# Editing a minibinder against a PemK/MazF family toxin

The surface covered by the binder spanned strands, a helix and several loops, and mixed hydrophobic with charged side chains. It belonged to a type II toxin-antitoxin system PemK/MazF family toxin from the Bacteroidota/Chlorobiota group. The 88-residue minibinder lay across it with three helices and a long acidic loop. All structures and outcomes here were computational predictions rather than measured results.

Target sequence: MKKGDIVIVPFPFTDLSSQKRRPACVLLNTKIDVVLAFISTKLYYEPAFSIRLNPSDENGLKRESIIRIDKIVTLDSELVIGKLGEISSNEILELNNKMISCYRLKNYNP

Starting binder: DRALRLLQFLIRQMVDQFKAVVKLWKASGNPDLDAEDLVQIFSRVVQIFLANAEEELEEAEEEELGEDSESEFFDNEEELEEILRRRQ

Predicted starting complex, target first:
Amino acid sequence: MKKGDIVIVPFPFTDLSSQKRRPACVLLNTKIDVVLAFISTKLYYEPAFSIRLNPSDENGLKRESIIRIDKIVTLDSELVIGKLGEISSNEILELNNKMISCYRLKNYNP
Amino acid sequence: DRALRLLQFLIRQMVDQFKAVVKLWKASGNPDLDAEDLVQIFSRVVQIFLANAEEELEEAEEEELGEDSESEFFDNEEELEEILRRRQ
């Protein structure tokens, strides 16, 4: 599992008694946990916090989507249900640039 | 009280997001963050979270009302399991 992988994870719910599974993009993988950005089909979110994804065989998505880099979570690596696919090299470059700009990182190359 | 539980949930999400961004900063070559760095990260996380607060609340309520955002990504449990089998 590496940065740019699109994975399925449990989505935290307000009452904690139910969970839904959602796609997410891997931002950082450690030995113990994984930092993820959730993926949404609501394309009207702020473009500065979004990477547009077109559905493809490579990414495994069935609808045009966005990576929401403003909704980041850390999960235990064991909670990852499976891998759908991965984003392209151009999308990785866009991700890097927007992460740096959004969070004012000095460098983003995990 | 429902209002208190929702507030606790939102605060937890903000703390989790802050911790995740700190991990990204450390992985990006900043392993020894000082107090000024941490204040900057927290401030940025709060600004982003507040900018999206109405959307976050709307999404949570949609889930409680039984709207299923999973259907936007796959049609049913069987389809999801088949997709995951092919990718493994």

Each candidate was made by editing the best design so far, initially the starting binder, and was compared with it.

1. Arg44Ile + Ala60Ser + Arg87Phe left the ranking about the same. In helix 2, Ile44 gave up a hydrogen bond to the target's Cys102 backbone but removed a positive charge beside its Arg104, possibly an even trade. Ser60 remained peripheral. In helix 3, Phe87 replaced hydrogen bonds to the target backbone with packing on Val80, Gly82 and Lys83.

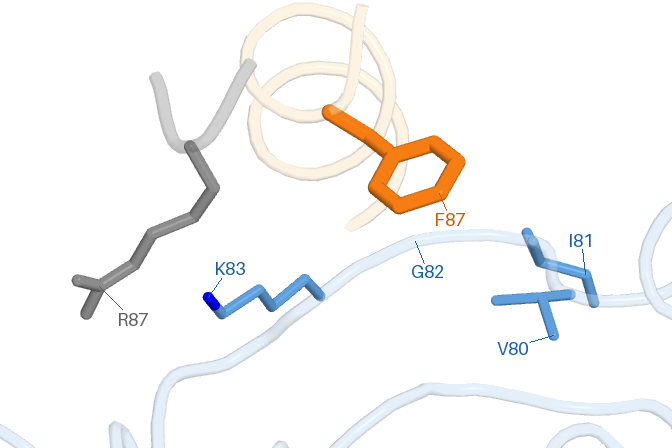
Arg87Phe near target Val80, Ile81, Gly82 and Lys83, with the old binder laid onto the new pose, the old side chain gray, the new one orange and target residues blue. These views use one predicted model apiece and draw its polar contacts as dashes; the text follows the consensus of the predictions, so the two can differ.

2. Ala20Gln + Ser69Gln + Arg87Ala made little difference to computed binding. The longer Gln20 reached from helix 1 to pack on target Ile72 and Val73 and hydrogen-bond to Thr74. Ala87, however, could not keep the arginine's hydrogen bonds, and Gln69 in the long loop only grazed the target.

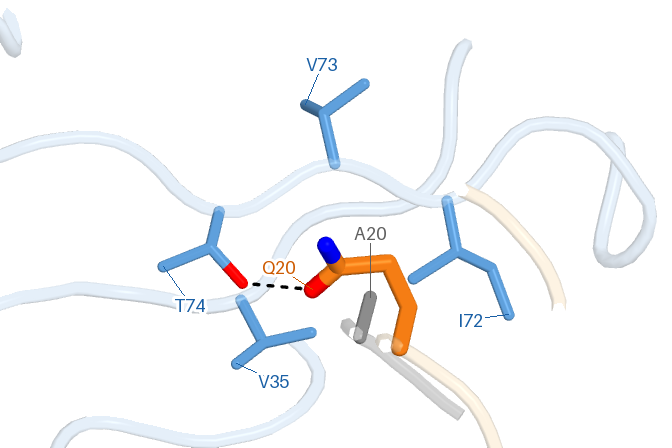
Ala20Gln beside target Val35, Ile72, Val73 and Thr74.

3. With Ile48Val + Glu56His + Phe73Gln, the modelled interface improved. In helix 2, Val48 retained packing on target Phe49, Asp70 and Tyr103 and added Cys102. His56 exchanged salt bridges to target Arg68 and Lys71 for a hydrogen bond to Asp70. In the loop, Gln73 replaced aromatic packing with hydrogen bonds to target Ser65 and the Lys62 and Arg63 backbone, suggesting that this site suited an amide. No edit could be credited alone, and all three were carried forward.

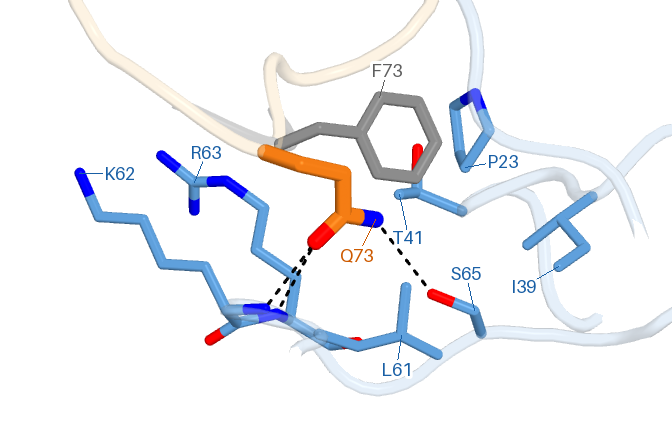
Phe73Gln among target Pro23, Ile39, Thr41, Leu61, Lys62, Arg63 and Ser65.

4. Leu24Gln + Ser28Pro + Val45Ile ranked worse. In helix 1, Leu24 had rested on target Leu27, Leu28 and Val35; polar Gln24 kept only Leu27 of these, while hydrogen-bonding to Tyr108. Pro28, which has no backbone NH and tends to distort helices, lost the serine's hydrogen bonds to target Asn107 and Asn109. Ile45 still met target Tyr103, so the helix 1 edits seemed the likelier cause.

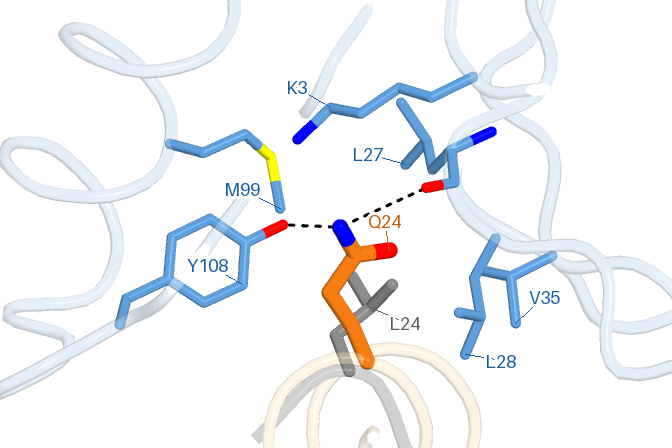
Leu24Gln near target Lys3, Leu27, Leu28, Val35, Met99 and Tyr108.

5. The calculation was indifferent to Glu63Asp + Glu72Ala + Glu79Leu + Ile83Phe, although the pose shifted. Asp63 in helix 2 gained a salt bridge to target Lys20. In helix 3, Leu79 traded one with target Lys62 for packing on the target's Leu84. Ala72 in the loop and Phe83 in helix 3 lost steady contact, so gains and losses may have cancelled.

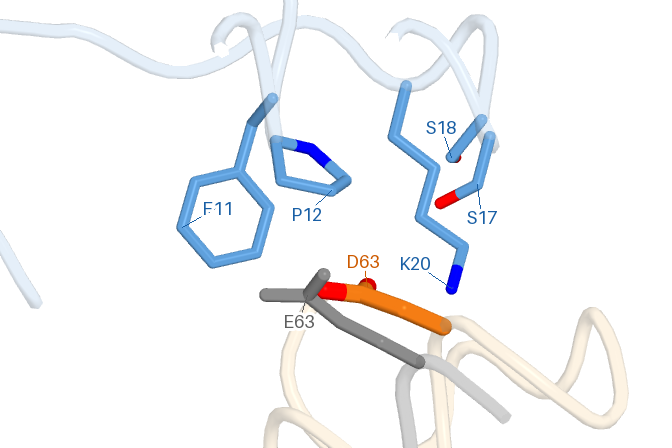
Glu63Asp near target Phe11, Pro12, Ser17, Ser18 and Lys20.

6. Ala20Asn + Arg44Gln + Glu77Tyr ranked about level. Asn20 hydrogen-bonded to target Thr74 and the Ile72 backbone, and Tyr77 in helix 3 packed on target Arg21. Neutral Gln44 removed the like-charge pairing with target Arg104 but lost the bond to Cys102. As in candidate 2, added polar contact at position 20 came without a net gain.

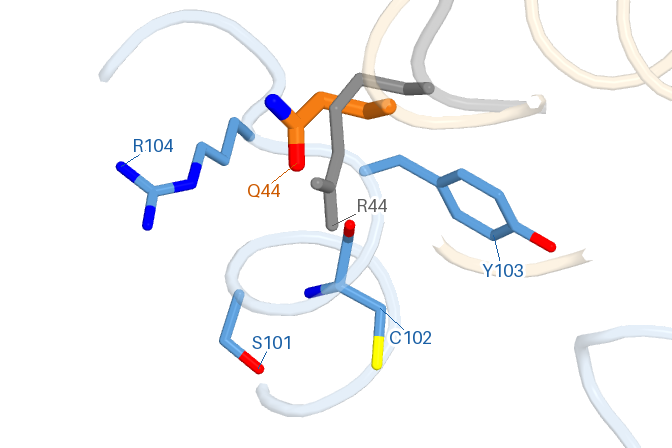
Arg44Gln beside target Ser101, Cys102, Tyr103 and Arg104.

7. After Gln17Asp + Glu59Asp + Glu72Pro, computed binding held steady. Asp17 in helix 1 kept a hydrogen bond to the target's Ile72 backbone but lost those to Asp70 and Tyr103. The shorter Asp59 in helix 2 no longer bonded to target Tyr45, yet preserved the salt bridges to Arg68 and Lys71, suggesting that charge mattered more than reach. Pro72 lost a backbone hydrogen bond to target Arg63.

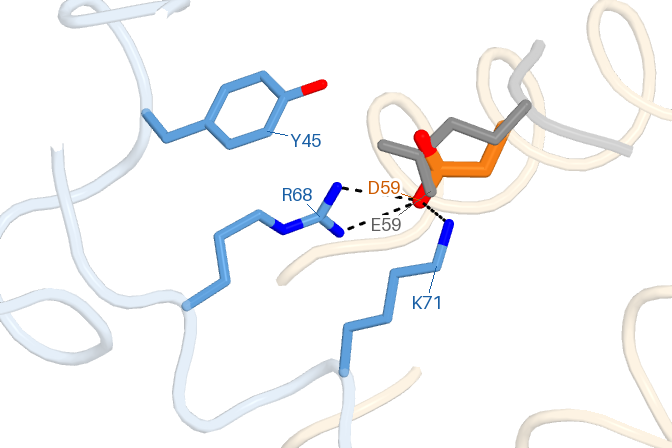
Glu59Asp with target Tyr45, Arg68 and Lys71.

8. Val45Tyr + Val48Phe + Glu79Gln was disfavored by the calculation. Both helix 2 valines had packed on target Tyr103. The binder's new Tyr45 hardly reached it, while Phe48 left target Cys102 and Tyr103 and instead touched the target's Tyr45 and Glu46. The rings were probably too bulky for this face, since the binder's Asn52 also lost its hydrogen bond to target Asp70. Gln79 forfeited the salt bridge to target Lys62, which may have contributed.

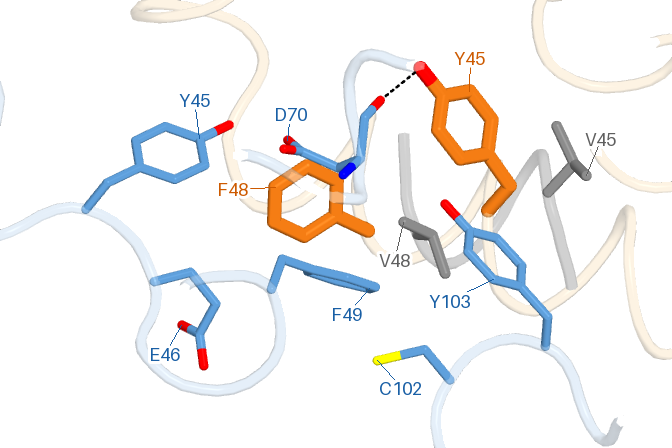
Val48Phe and Val45Tyr near target Tyr45, Glu46, Phe49, Asp70, Cys102 and Tyr103.

9. Val39Ala + Glu59Asp + Glu67Val produced no clear change in rank. Position 39 in helix 2 made no steady target contact with either side chain. Asp59 again held the salt bridges to target Arg68 and Lys71. Val67 in the loop lost a backbone hydrogen bond to target Lys20, apparently at little cost.

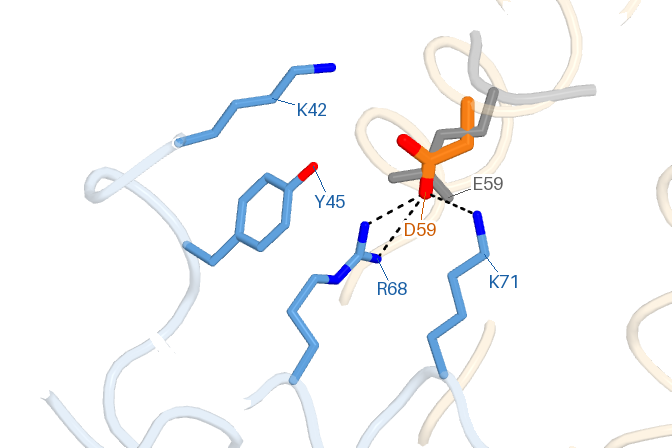
Glu59Asp near target Lys42, Tyr45, Arg68 and Lys71.

10. For Gln17Glu + Asn30Pro + Arg87Lys, the modelled interface was about as good as before. Glu17 lost the glutamine's hydrogen bonds and only brushed target Asp70, Lys71 and Ile72. Pro30, in the loop after helix 1, lost a bond to target Asn107, while Lys87 kept one to the Asp57 backbone. The contacts did not explain why these losses were tolerated.

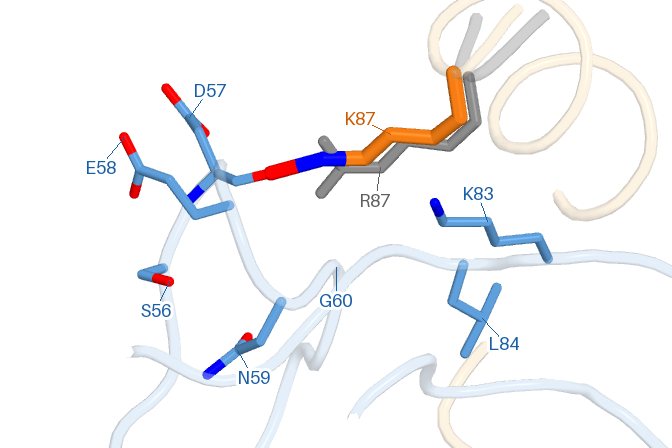
Arg87Lys near target Ser56 to Gly60, Lys83 and Leu84.

11. Glu63Ala + Ser71Lys + Glu77Asp neither raised nor lowered computed binding appreciably. Ala63 lost packing on target Phe11 and Pro12, while Asp77 gained a salt bridge to Arg21. The binder's Lys71, in the long loop, reproduced the serine's contacts with target Thr41 and Arg63, including a hydrogen bond made through its own backbone.

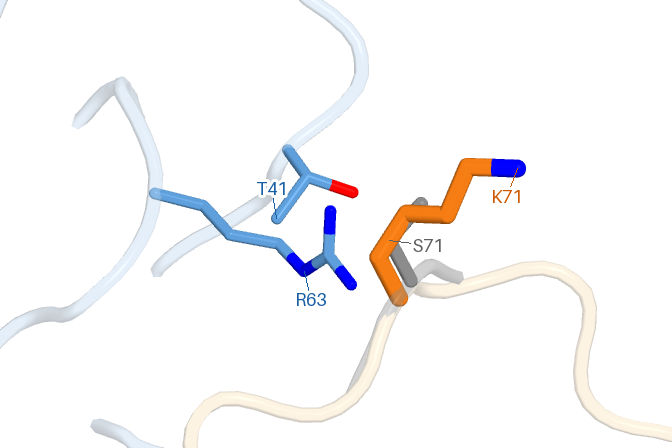
Ser71Lys beside target Thr41 and Arg63.

12. The ranking stayed much the same with Asn30Thr + Arg44Glu + His56Tyr. Reversing the charge at position 44 created a salt bridge to target Arg104 but sacrificed contact with Cys102 and Tyr103. Tyr56, a hydrogen-bond donor like histidine, stayed bonded to target Asp70. Thr30 lost the bond to target Asn107.

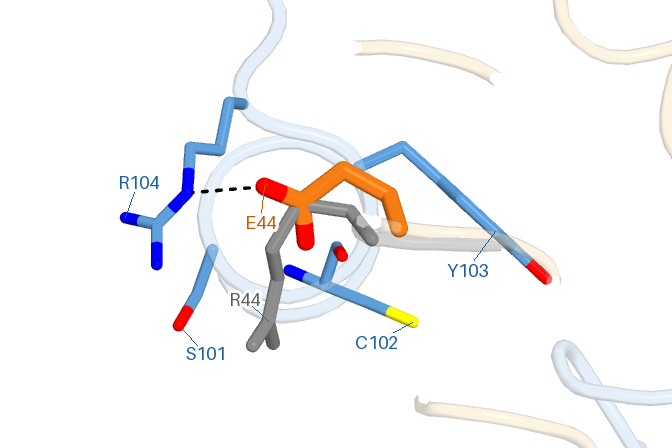
Arg44Glu beside target Ser101, Cys102, Tyr103 and Arg104.

13. Computed binding went down with Leu24Ala + Asp68Glu + Glu72Ala. Ala24 touched target Tyr108 but was apparently too small to cover Leu27, Leu28 and Val35. In the loop, Glu68 lost the aspartate's salt bridge to target Arg22, and Ala72 lost contact with Arg63. Glu72Ala had been tolerated in candidate 5, which pointed toward the other two edits.

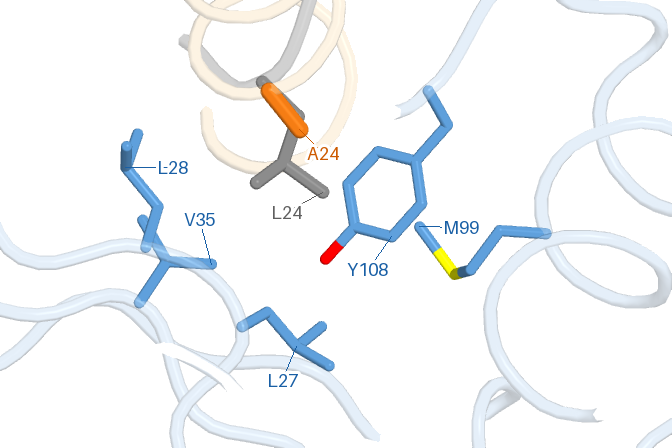
Leu24Ala near target Leu27, Leu28, Val35, Met99 and Tyr108.

14. Leu24Phe + Ala27Ile + Asp68Tyr caused the modelled interface to deteriorate. Phe24 kept target Leu27 and reached Met99, Leu105 and Tyr108, but left Leu28 and Val35, suggesting that shape mattered as well as hydrophobicity. Ile27 in helix 1 still packed on target Leu28. Tyr68 replaced the salt bridge to target Arg22 with a hydrogen bond and packing, and neighboring loop residues lost hydrogen bonds. As in candidate 13, the effects of positions 24 and 68 could not be separated.

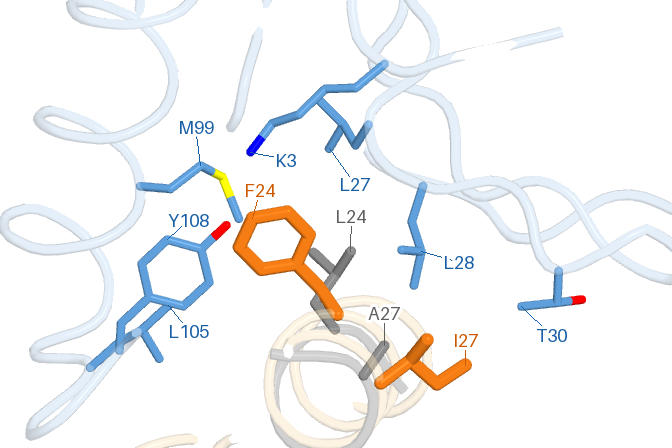
Leu24Phe and Ala27Ile near target Lys3, Leu27, Leu28, Thr30, Met99, Leu105 and Tyr108.

15. Gln13Arg + Gln17Asn + Glu77Asp + Arg87Asn ranked better. In helix 1, Arg13 packed on target Lys71 despite the like charges there and at Arg68, and the shorter Asn17 kept the hydrogen bonds to the target's Asp70 and Ile72 backbone. Asn87 bonded to the backbone of target Lys83 and Leu84, while Asp77 made no steady contact. The binder's Asn52 also gained contacts with target Tyr45 and Glu46. The fit may have become closer, but no single contact explained the gain. All four edits were retained.

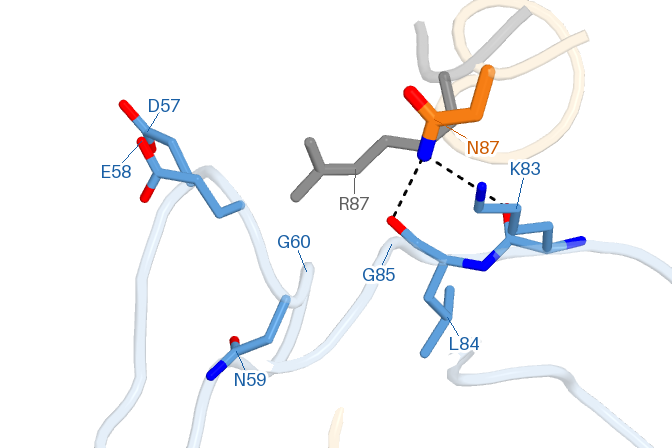
Arg87Asn near target Asp57 to Gly60 and Lys83 to Gly85.

16. The calculation favored Lys23Asp + Glu55Arg + Ser71Lys. In helix 2, Glu55 had packed on target Tyr45; the longer Arg55 also packed on Tyr44 and hydrogen-bonded to its backbone, perhaps outweighing repulsion from target Arg68. Asp23 in helix 1 exchanged packing and a salt bridge to target Asp33 for a hydrogen bond to Thr74. The binder's Lys71 again matched the serine's contacts, making the other edits the likelier contributors. All three entered the best design so far.

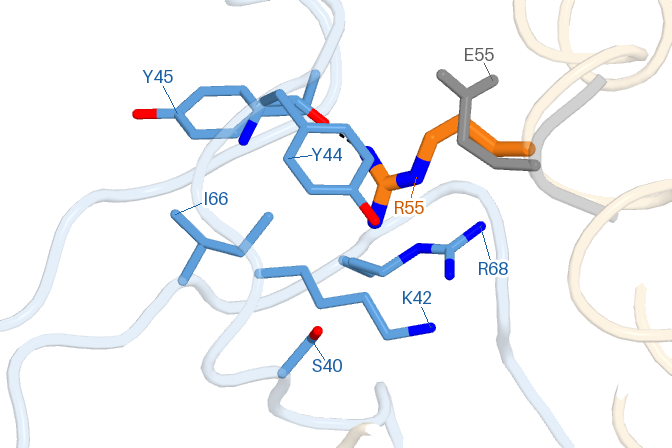
Glu55Arg among target Ser40, Lys42, Tyr44, Tyr45, Ile66 and Arg68.

17. With Trp25Phe + His56Asn + Glu62Gln, computed binding went down. Phe25 in helix 1 still packed on target Arg104 and Leu105 but, lacking the indole NH, lost the hydrogen bond to the Tyr103 backbone. Asn56 left target Asp70 for Arg68, and Gln62 in helix 2 reduced a salt bridge with target Lys42 to a hydrogen bond. Any of these changes could have been responsible.

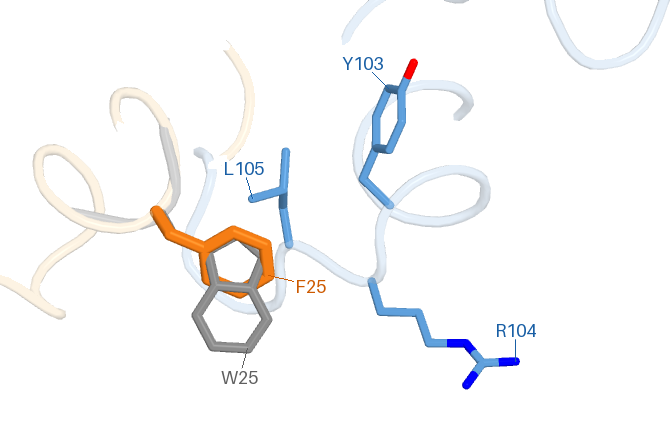
Trp25Phe beside target Tyr103, Arg104 and Leu105.

Candidate 16 was the best design overall. It combined the edits of candidates 3, 15 and 16, ranked far better than the starting binder and had a confidently predicted interface.

Final binder: DRALRLLQFLIRRMVDNFKAVVDLWKASGNPDLDAEDLVQIFSRVVQVFLANAERHLEEAEEEELGEDSEKEQFDNDEELEEILRRNQ

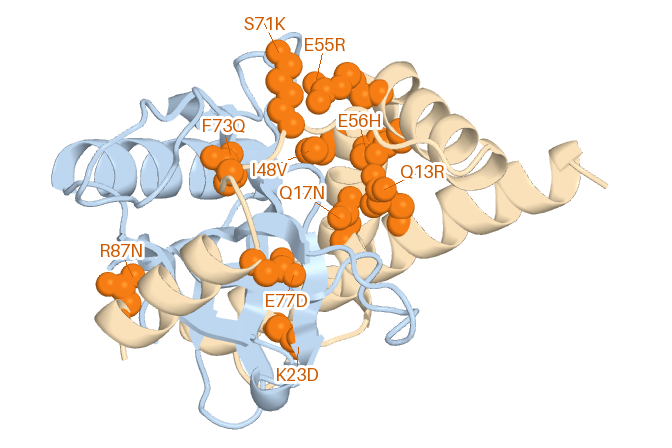
The final complex, with the target pale blue, the binder pale orange and side chains that differ from the start as orange spheres.

Because edits always came in groups, the preferences at individual positions remained inferences. The predictions favored a hydrophobic core of moderately sized side chains: binder Leu24 on target Leu27, Leu28 and Val35, and binder Val45 and Val48 against target Tyr103, with Val48 also meeting Phe49. Beside this core, binder Trp25 supplied both packing and a hydrogen bond.

Around the core, the predictions favored hydrogen-bond donors: binder Asn17 to the target's Asp70 and Ile72 backbone, His56 to Asp70, Arg55 to Tyr44, Gln73 to the Lys62 to Ser65 segment, and Asn87 to Lys83 and Leu84. Acids at binder positions 59, 62 and 68 complemented the target's Arg68 and Lys71, Lys42, and Arg22, respectively. Binder positions 20, 30, 44, 63 and 77 tolerated varied side chains.

The changes to avoid, as far as the predictions showed, were a polar, tiny or aromatic residue at binder position 24, proline at 28, aromatic rings at 45 and 48, and loss of Trp25, Glu62, Asp68 or the bond from position 56 to target Asp70.